How does an antibody hold a surface where strands and loops mix charged side chains, exposed backbone and scattered hydrophobic groups? Polar atoms that give up water need new partners, and nonpolar ones need a close fit. That is the problem posed by this site on a DUF1905 domain-containing protein from Bacillota.

The target sequence is: MRINMSKEFNAVLQKLEGKMEWIVFYIPFSIEEEYRTRSRFNVQAIIDGHPFSGTLLPSKNGHYMVYNKKIKSICKKEIGDSIHVVLKPDVQERVLDIPNYILEKIRSNPIANSRFNELPYYIKREEINKIEESKKEETKIRRLEKLIQRLTNNI

The starting antibody Fv is: VH: QVQLVQSEAEVKKPGSSVKVSCKASGGTFNYAILSWVRQAPGQGLEWMGGIGTLTGDTNYAQKFQGRVTITADKSTSTAYMELSSLRSEDTAVYYCARETSGRPKRKGIALEYWGQGTLVTVSS VL: DIQMTQSPSSLSASVGDRVTITCRASQSISFYLNWYQQKPGKAPKLLIYAASRLQSGVPSRFSGSGSGTDFTLTISSLQPEDFATYYCQQAPYTGWTFGQGTKVEIK

The two are predicted to dock like this:
Amino acid sequence: MRINMSKEFNAVLQKLEGKMEWIVFYIPFSIEEEYRTRSRFNVQAIIDGHPFSGTLLPSKNGHYMVYNKKIKSICKKEIGDSIHVVLKPDVQERVLDIPNYILEKIRSNPIANSRFNELPYYIKREEINKIEESKKEETKIRRLEKLIQRLTNNI
Amino acid sequence: QVQLVQSEAEVKKPGSSVKVSCKASGGTFNYAILSWVRQAPGQGLEWMGGIGTLTGDTNYAQKFQGRVTITADKSTSTAYMELSSLRSEDTAVYYCARETSGRPKRKGIALEYWGQGTLVTVSS
Amino acid sequence: DIQMTQSPSSLSASVGDRVTITCRASQSISFYLNWYQQKPGKAPKLLIYAASRLQSGVPSRFSGSGSGTDFTLTISSLQPEDFATYYCQQAPYTGWTFGQGTKVEIK
């Protein structure tokens, strides 16, 4: 489980309901639960053994990926056909601007540092934003201390 | 033609673990999703979880989370399901089954190929 | 999770009868529903996939219909080899779930 960053599943190509004429496939698990985001999410996808870059888009029926002309030209599948999919988050490096006082506090606790670095980029950003939302320095420090406690609590 | 051959029936004591194997032959083991489905005596089919044979990625039914471990060995084309902390209500026939997808072109997704089943009896 | 409810739980019918089994999903699953047949002591056998498509080797007296939440398996003229338990199953959305089964018995 620790090293398994990818998700492997079968999906069915279907027409996106609405005014668009897109062919899509839905992701058969919750992106919010797995990657803690409700918004669009960049991925690397291996479809029928062929690699592609793509974006998961949110909808009321879950996240989906567009099966575009490039993918169709290579995989040659049509609406209703099944595809084999391996997804993983796009590995493009994202620079997270962490204030030094937060970074130093996290790094001073080896357990917290390890667990924080294992968090997805968007979760790291959300935790930093929660701390930085306050105007009061005392509140920022208290929230940072609570973050450290959460990161070290589940032994 | 794909065939799934499972290990022999087992009798286990409560509190122990069982590991059932499922060897696939005929066809490609890669790009497959293998599922485990159980059926208690006189009861319906219950999906337990599945594994992607390319990466080893697993997905488990919530009821079995924490007790079931599914693995695959690509070199032997064999999947395994291990169920721990056995109780008498775990007495069932355990099936492995393979999803249809990817190759050849196939409409929908279904459990097309099934193993013969492995009876696991848990008795005190 | 999506719940699948079959109706009836069991039925008795004569050879030659038309048999109808229904399956209802707790939320829309489009047409991604499968039907399986299971005889005593045997593994399940795929009959219908994608709501209405016959699996290779399945006799044409079997048919499936429906989309969204309501689905039907029909046996147009019941044969002695058709008495078995039938299961519906949703795929590929979240989780794999089977209906509780419908046992078809010969009178």

Nothing here is measured, and all structures and effects on binding are a model's predictions. Numbering runs sequentially along each chain, without an antibody scheme. Each mutant is made from, and compared with, the best design so far.

## Histidines and a valine

What happens with heavy T55H/K107H/I109V? Heavy T55 hydrogen-bonds to target E8 and lies against V86. Heavy K107 forms a salt bridge with target D81 and contacts I79 and G80, while heavy I109 covers target N10, A11 and V12.

Predicted binding is sharply reduced, and the mutant has no reliable placement. Histidine is shorter than lysine and mostly neutral, so losing the salt bridge is a plausible cause, though any of the mutations could contribute.

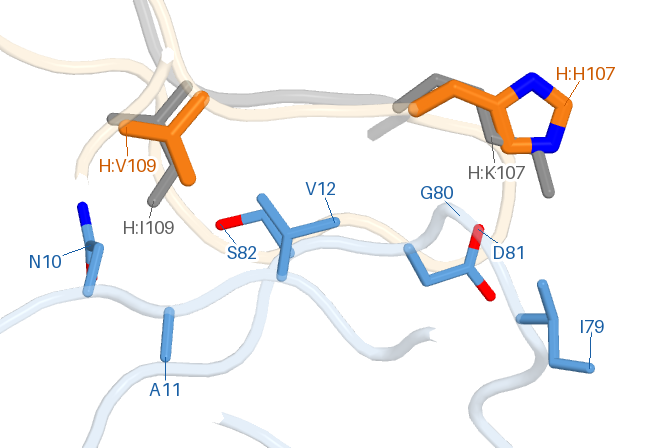
Heavy I109V/K107H near target V12 and D81, with old side chains in gray, new ones in orange and target residues in blue. These views use one predicted model apiece and draw its polar contacts as dashes; the discussion ignores those that don't recur across predictions.

## Polarity in CDR-H1

How does heavy Y31H/I33D fare? Heavy Y31 rests against target G49 and H84, and heavy I33 against target E8 and F9.

The modelled interface deteriorates severely, leaving the binding geometry uncertain. Aspartate would put a negative charge beside target E8 and remove a nonpolar partner for F9, and histidine offers less surface than tyrosine.

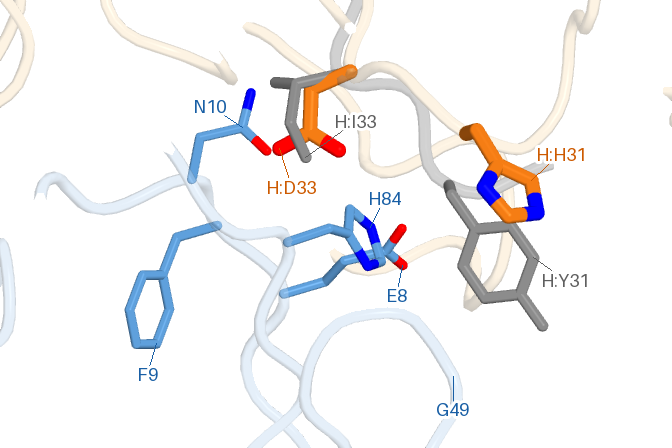
Heavy Y31H/I33D overlaid on the earlier pose, near target E8, F9, G49 and H84.

## Aromatics and an arginine

What does heavy G52W/K105R/K107F do? Heavy G52 grazes target E8, heavy K105 has no lasting contact, and heavy K107 pairs with target D81.

Predicted affinity decreases steeply, and no dependable complex emerges. Phenylalanine cannot form the salt bridge, and tryptophan may not fit a space shaped around glycine.

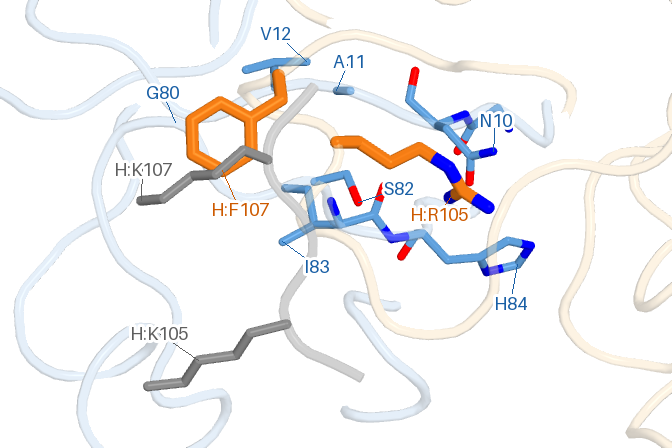
Heavy K105R/K107F overlaid on the earlier pose, near target V12, G80 and S82.

## Larger side chains in two loops

Consider heavy G56R/S101Y. Heavy G56 brushes target N4 and E8, and heavy S101 touches and hydrogen-bonds to target N10. What comes of enlarging both?

Predicted binding is greatly reduced, with no trustworthy pose. Arginine might seem to suit target E8, but either substitution could crowd a loop that runs close to the target.

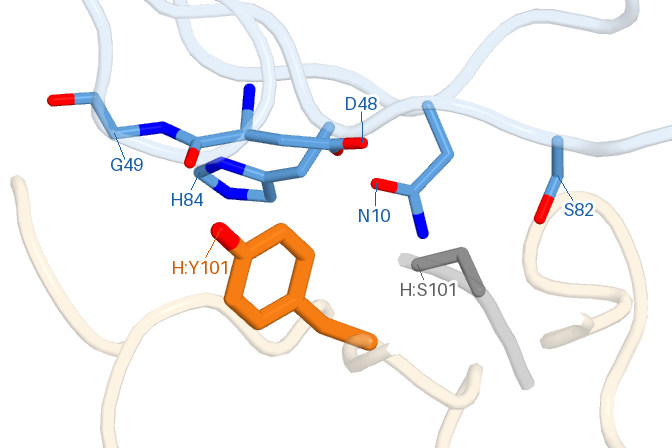
Heavy S101Y near target N10, S82 and H84.

## Replacing two glycines

What follows from heavy G52T/G102P? Heavy G52 only skims target E8, whereas the backbone of heavy G102 hydrogen-bonds to target K77 and S82.

The modelled interface deteriorates badly, and the antibody's position becomes doubtful. Proline restricts the backbone and lacks an amide hydrogen, which could upset those bonds. Threonine also adds a branch where there was no side chain.

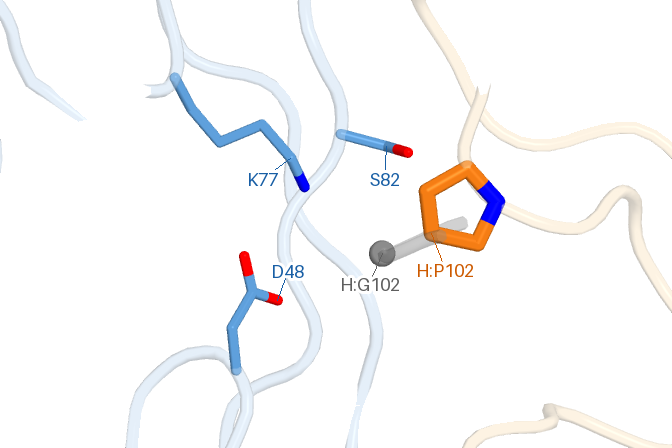
Heavy G102P overlaid on the earlier pose, near target D48, K77 and S82.

## A serine and a lysine

Where does heavy D57S/P104K lead? Heavy D57 forms a salt bridge with target K7 and a hydrogen bond to the E8 backbone. Heavy P104 makes no regular contact.

Predicted affinity increases greatly, and this becomes the best design so far. Heavy S57 gives up the salt bridge but keeps the hydrogen bond, nestling against target K7 and E8. The backbones of heavy K104 and R103 now bond to target K77, and R103 also meets target D48 and H84, although heavy L54 leaves H84. Removing proline may let CDR-H3 settle closer, and serine may ease repulsion near target E8. Their separate contributions are unknown.

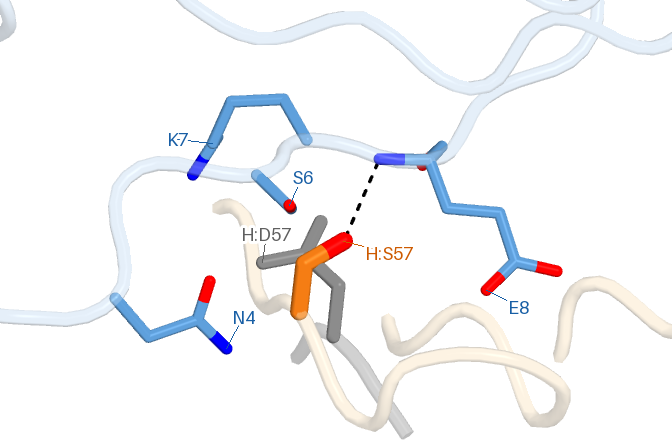
Heavy D57S near target K7 and E8.

## One hydroxyl added, one removed

What is the effect of heavy A110Y with light Y93F? Heavy A110 has no persistent contact, and light Y93 lies against target Y26 and N61.

Predicted binding is essentially unchanged, so neither mutation is kept. Heavy Y110 finds no steady partner, and light F93 retains target Y26 but loses N61. Heavy G102 and K104 gain backbone bonds to target N10 and S82, respectively. The light-chain hydroxyl seems dispensable in this setting.

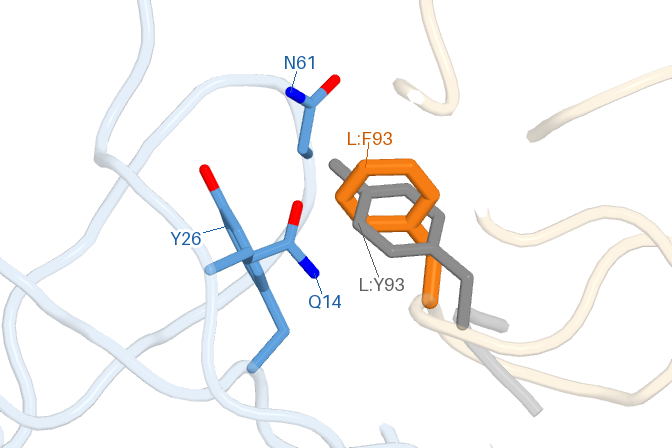
Light Y93F near target Q14, Y26 and N61.

## Arginine and serine in the heavy chain

How does the complex respond to heavy I33R/G108S? Heavy I33 sits against target E8 and F9, and heavy G108 bonds backbone to backbone with target G80.

Predicted affinity decreases drastically, and the model cannot place the antibody with confidence. Neither charge tried at heavy 33 has helped, perhaps because that spot needs compact nonpolar packing. Serine could also disturb the close approach to target G80.

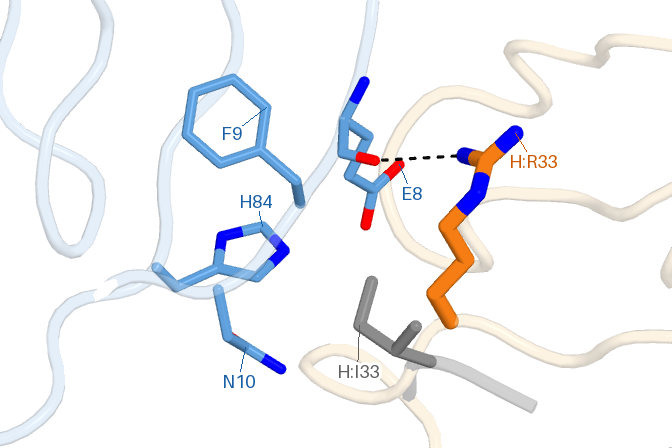
Heavy I33R near target E8, F9 and N10.

## Leucines and a threonine

What about heavy I33L/G52T with light Y32L? Heavy I33 touches target E8 and F9, with heavy G52 just reaching E8. Light Y32 covers target V12, Q14 and G80 and hydrogen-bonds to the L13 backbone.

The modelled interface deteriorates markedly, with no credible pose to inspect. Heavy G52T recurs from an earlier mutant, making it a suspect, but either leucine could also spoil the fit.

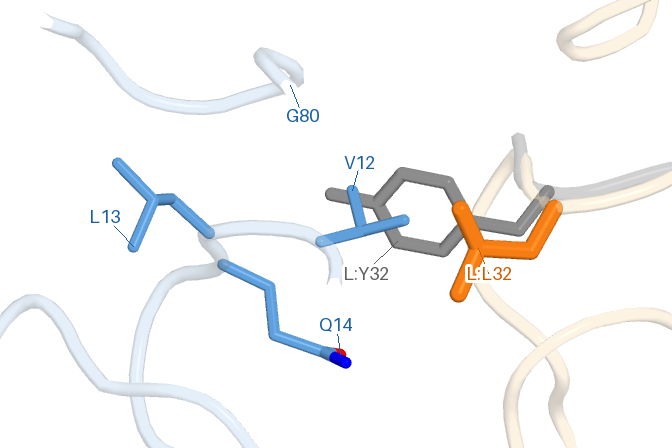
Light Y32L overlaid on the earlier pose, near target V12, L13, Q14 and G80.

## At two glancing contacts

In the best design so far, heavy T58 grazes target K7 and heavy S101 grazes target S82. What does heavy T58A/S101R make of these positions?

Predicted binding is reduced. Heavy A58 gains a backbone bond to target K7, but heavy R101 still hardly reaches S82. Heavy Q62 and light T94 pick up target E33 and F29, respectively, while heavy R106 loses a backbone bond to target S82. The long arginine may displace CDR-H3 without finding a partner.

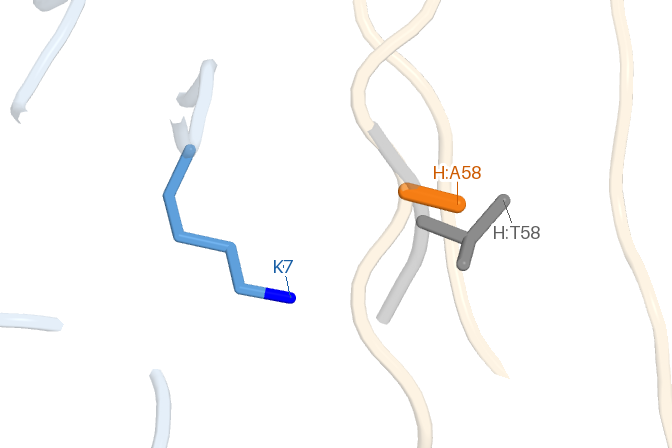
Heavy T58A near target K7.

## Along CDR-H3

What results from heavy G102F/I109Q? Heavy G102 uses its backbone to bond with target K77, S82 and I83, and heavy I109 lies across target N10, A11 and V12.

Predicted affinity decreases heavily, and the arrangement is unresolved. Like proline, phenylalanine may prevent a close backbone approach that glycine allows. Glutamine also puts a polar group against a largely nonpolar patch.

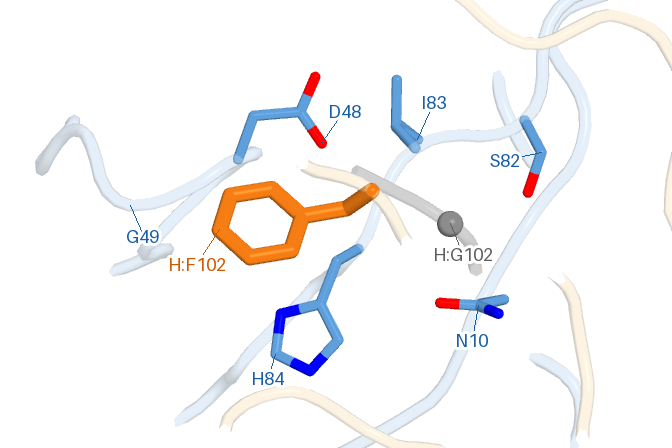
Heavy G102F near target S82, I83 and H84.

## One smaller, one larger

How does heavy I33V/G56W turn out? Heavy I33 contacts target E8 and F9, while heavy G56 has only a faint contact with E8.

Predicted binding is much reduced, and no convincing pose remains. Valine may leave a gap, or tryptophan, like arginine before it, may distort the CDR-H2 turn.

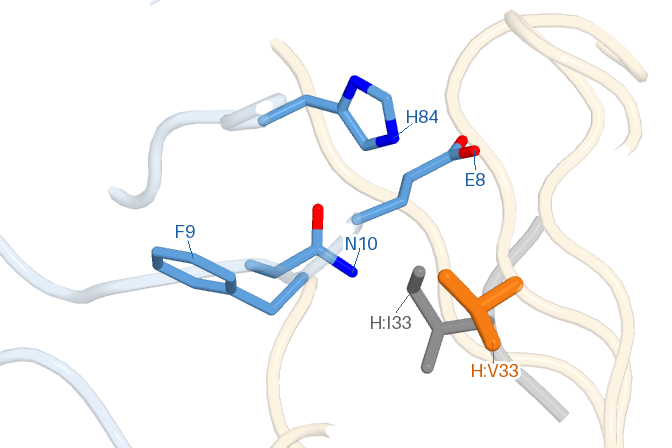
Heavy I33V near target E8 and F9.

## An amide and a ring

What changes with heavy N59Q and light F31H? Heavy N59 hydrogen-bonds to the backbone of target P28, and light F31 rests on target G80.

Predicted affinity stays about level, and the mutations are left behind. Heavy Q59 trades its hydrogen bond for packing against target F29, light H31 loses steady contact, and heavy G102 gains a backbone bond to target N10. These gains and losses may cancel.

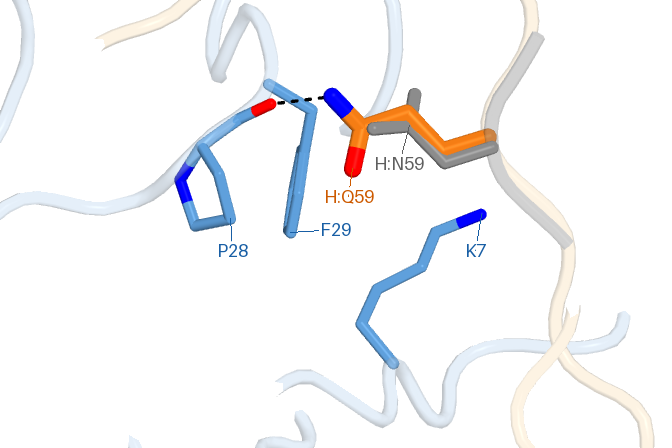
Heavy N59Q near target K7, P28 and F29.

## A leucine in each chain

What happens when heavy R103L joins light Y32L? Heavy R103 lies against target D48 and H84, with its backbone bonded to K77. Light Y32 contacts target V12, L13, Q14 and G80.

The modelled interface improves, and both mutations are carried forward. Heavy L103 keeps arginine's contacts, suggesting that they need no charge. Light L32 retains only target V12, a natural partner for leucine. The contacts alone do not explain the gain, but the result suggests that the heavy mutations were the trouble when light Y32L last appeared.

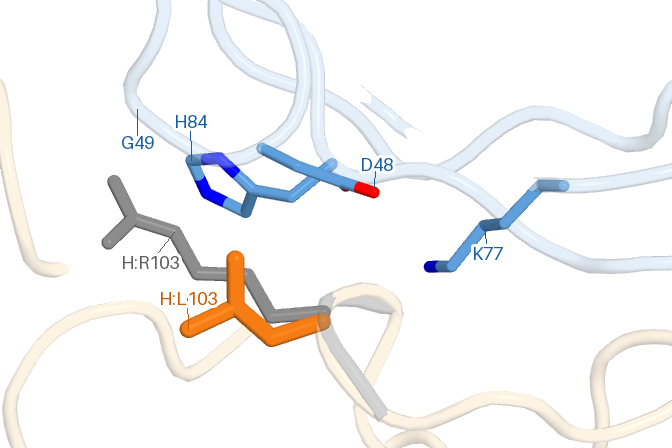
Heavy R103L near target D48, K77 and H84.

## A phenylalanine and a lysine

How does heavy T55F with light S30K compare? Heavy T55 hydrogen-bonds to target E8 through both side chain and backbone, and touches V86. Light S30 scarcely reaches target Q14.

Predicted affinity decreases substantially. Heavy F55 contacts target S6, E8 and V86 but cannot make the hydroxyl's bond. Light K30 bonds to target Q14 and heavy G56 to target E8, while heavy S101 loses its backbone bond to target S82. Covering a carboxylate while removing its partner may outweigh the new contacts. Together with the earlier histidine, this hints that heavy 55 suits a small hydroxyl-bearing residue.

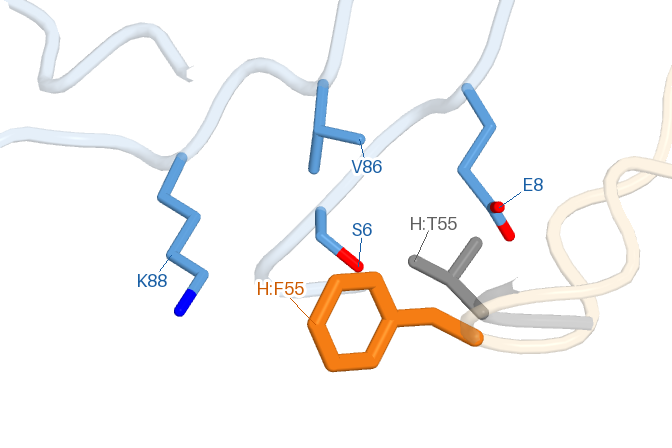
Heavy T55F near target S6, E8 and V86.

## Three mutations in CDR-L3

What does light P92F/T94F/G95P bring? Light P92 rests on target V12, light T94 skims target I27, P28 and F29, and light G95 has no stable contact.

Predicted binding is improved, and the mutations are kept. Light F92 meets target Y26. Light F94 packs against target F9, P28 and F29 and bonds backbone to backbone with P28. Light Y93 shifts from target Y26 to P28 and F29, bonding to the S30 backbone. Meanwhile, heavy S101 loses its bond to target S82, and heavy L103 leaves target H84. The rings probably cover this hydrophobic patch better, and light P95, without a steady contact itself, may stiffen the loop.

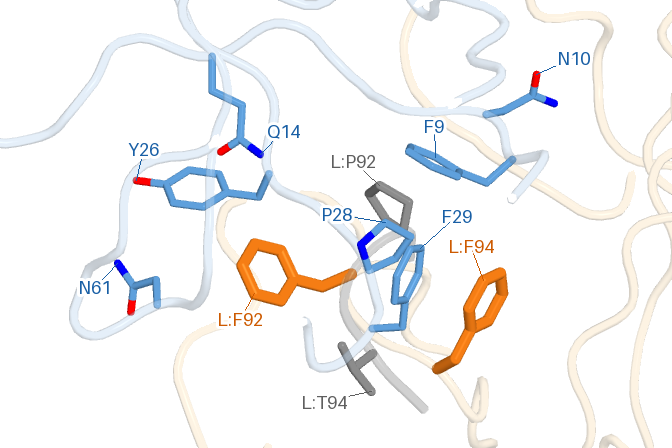
Light P92F/T94F near target F9, Y26, P28 and F29.

## What this target asks for

The best design overall carries heavy D57S/R103L/P104K and light Y32L/P92F/T94F/G95P. Its predicted binding is greatly improved over the start, with a confidently modelled interface.

Its sequence is: VH: QVQLVQSEAEVKKPGSSVKVSCKASGGTFNYAILSWVRQAPGQGLEWMGGIGTLTGSTNYAQKFQGRVTITADKSTSTAYMELSSLRSEDTAVYYCARETSGLKKRKGIALEYWGQGTLVTVSS VL: DIQMTQSPSSLSASVGDRVTITCRASQSISFLLNWYQQKPGKAPKLLIYAASRLQSGVPSRFSGSGSGTDFTLTISSLQPEDFATYYCQQAFYFPWTFGQGTKVEIK

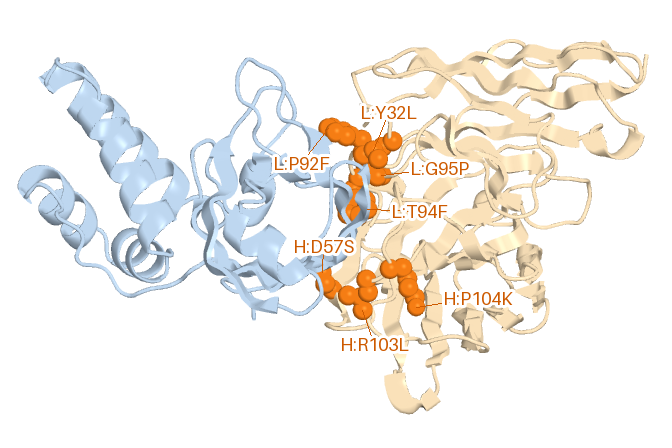
The final complex, with the target pale blue, the antibody pale orange and side chains that differ from the start as orange spheres.

Because mutations come in groups, the preferences at single positions are inferences. The predictions favor small hydroxyl-bearing residues at heavy 55 and 57 beside target E8, glutamate at heavy 99 for target N10, and lysine at heavy 107 for target D81. They favor a CDR-H3 whose backbone can reach target K77, G80 and S82, with glycine at heavy 102 and 108 and lysine over proline at 104.

For packing, they favor tyrosine at heavy 31, isoleucine at heavy 33 and 109, and leucine at heavy 103 and light 32. Aromatic rings at light 92 to 94 suit the patch formed by target F9, Y26, P28 and F29.

The predictions argue against replacing the glycines at heavy 52 and 56, enlarging heavy 101, putting charge at heavy 33, or trading the polar partners of target E8 and D81 for rings.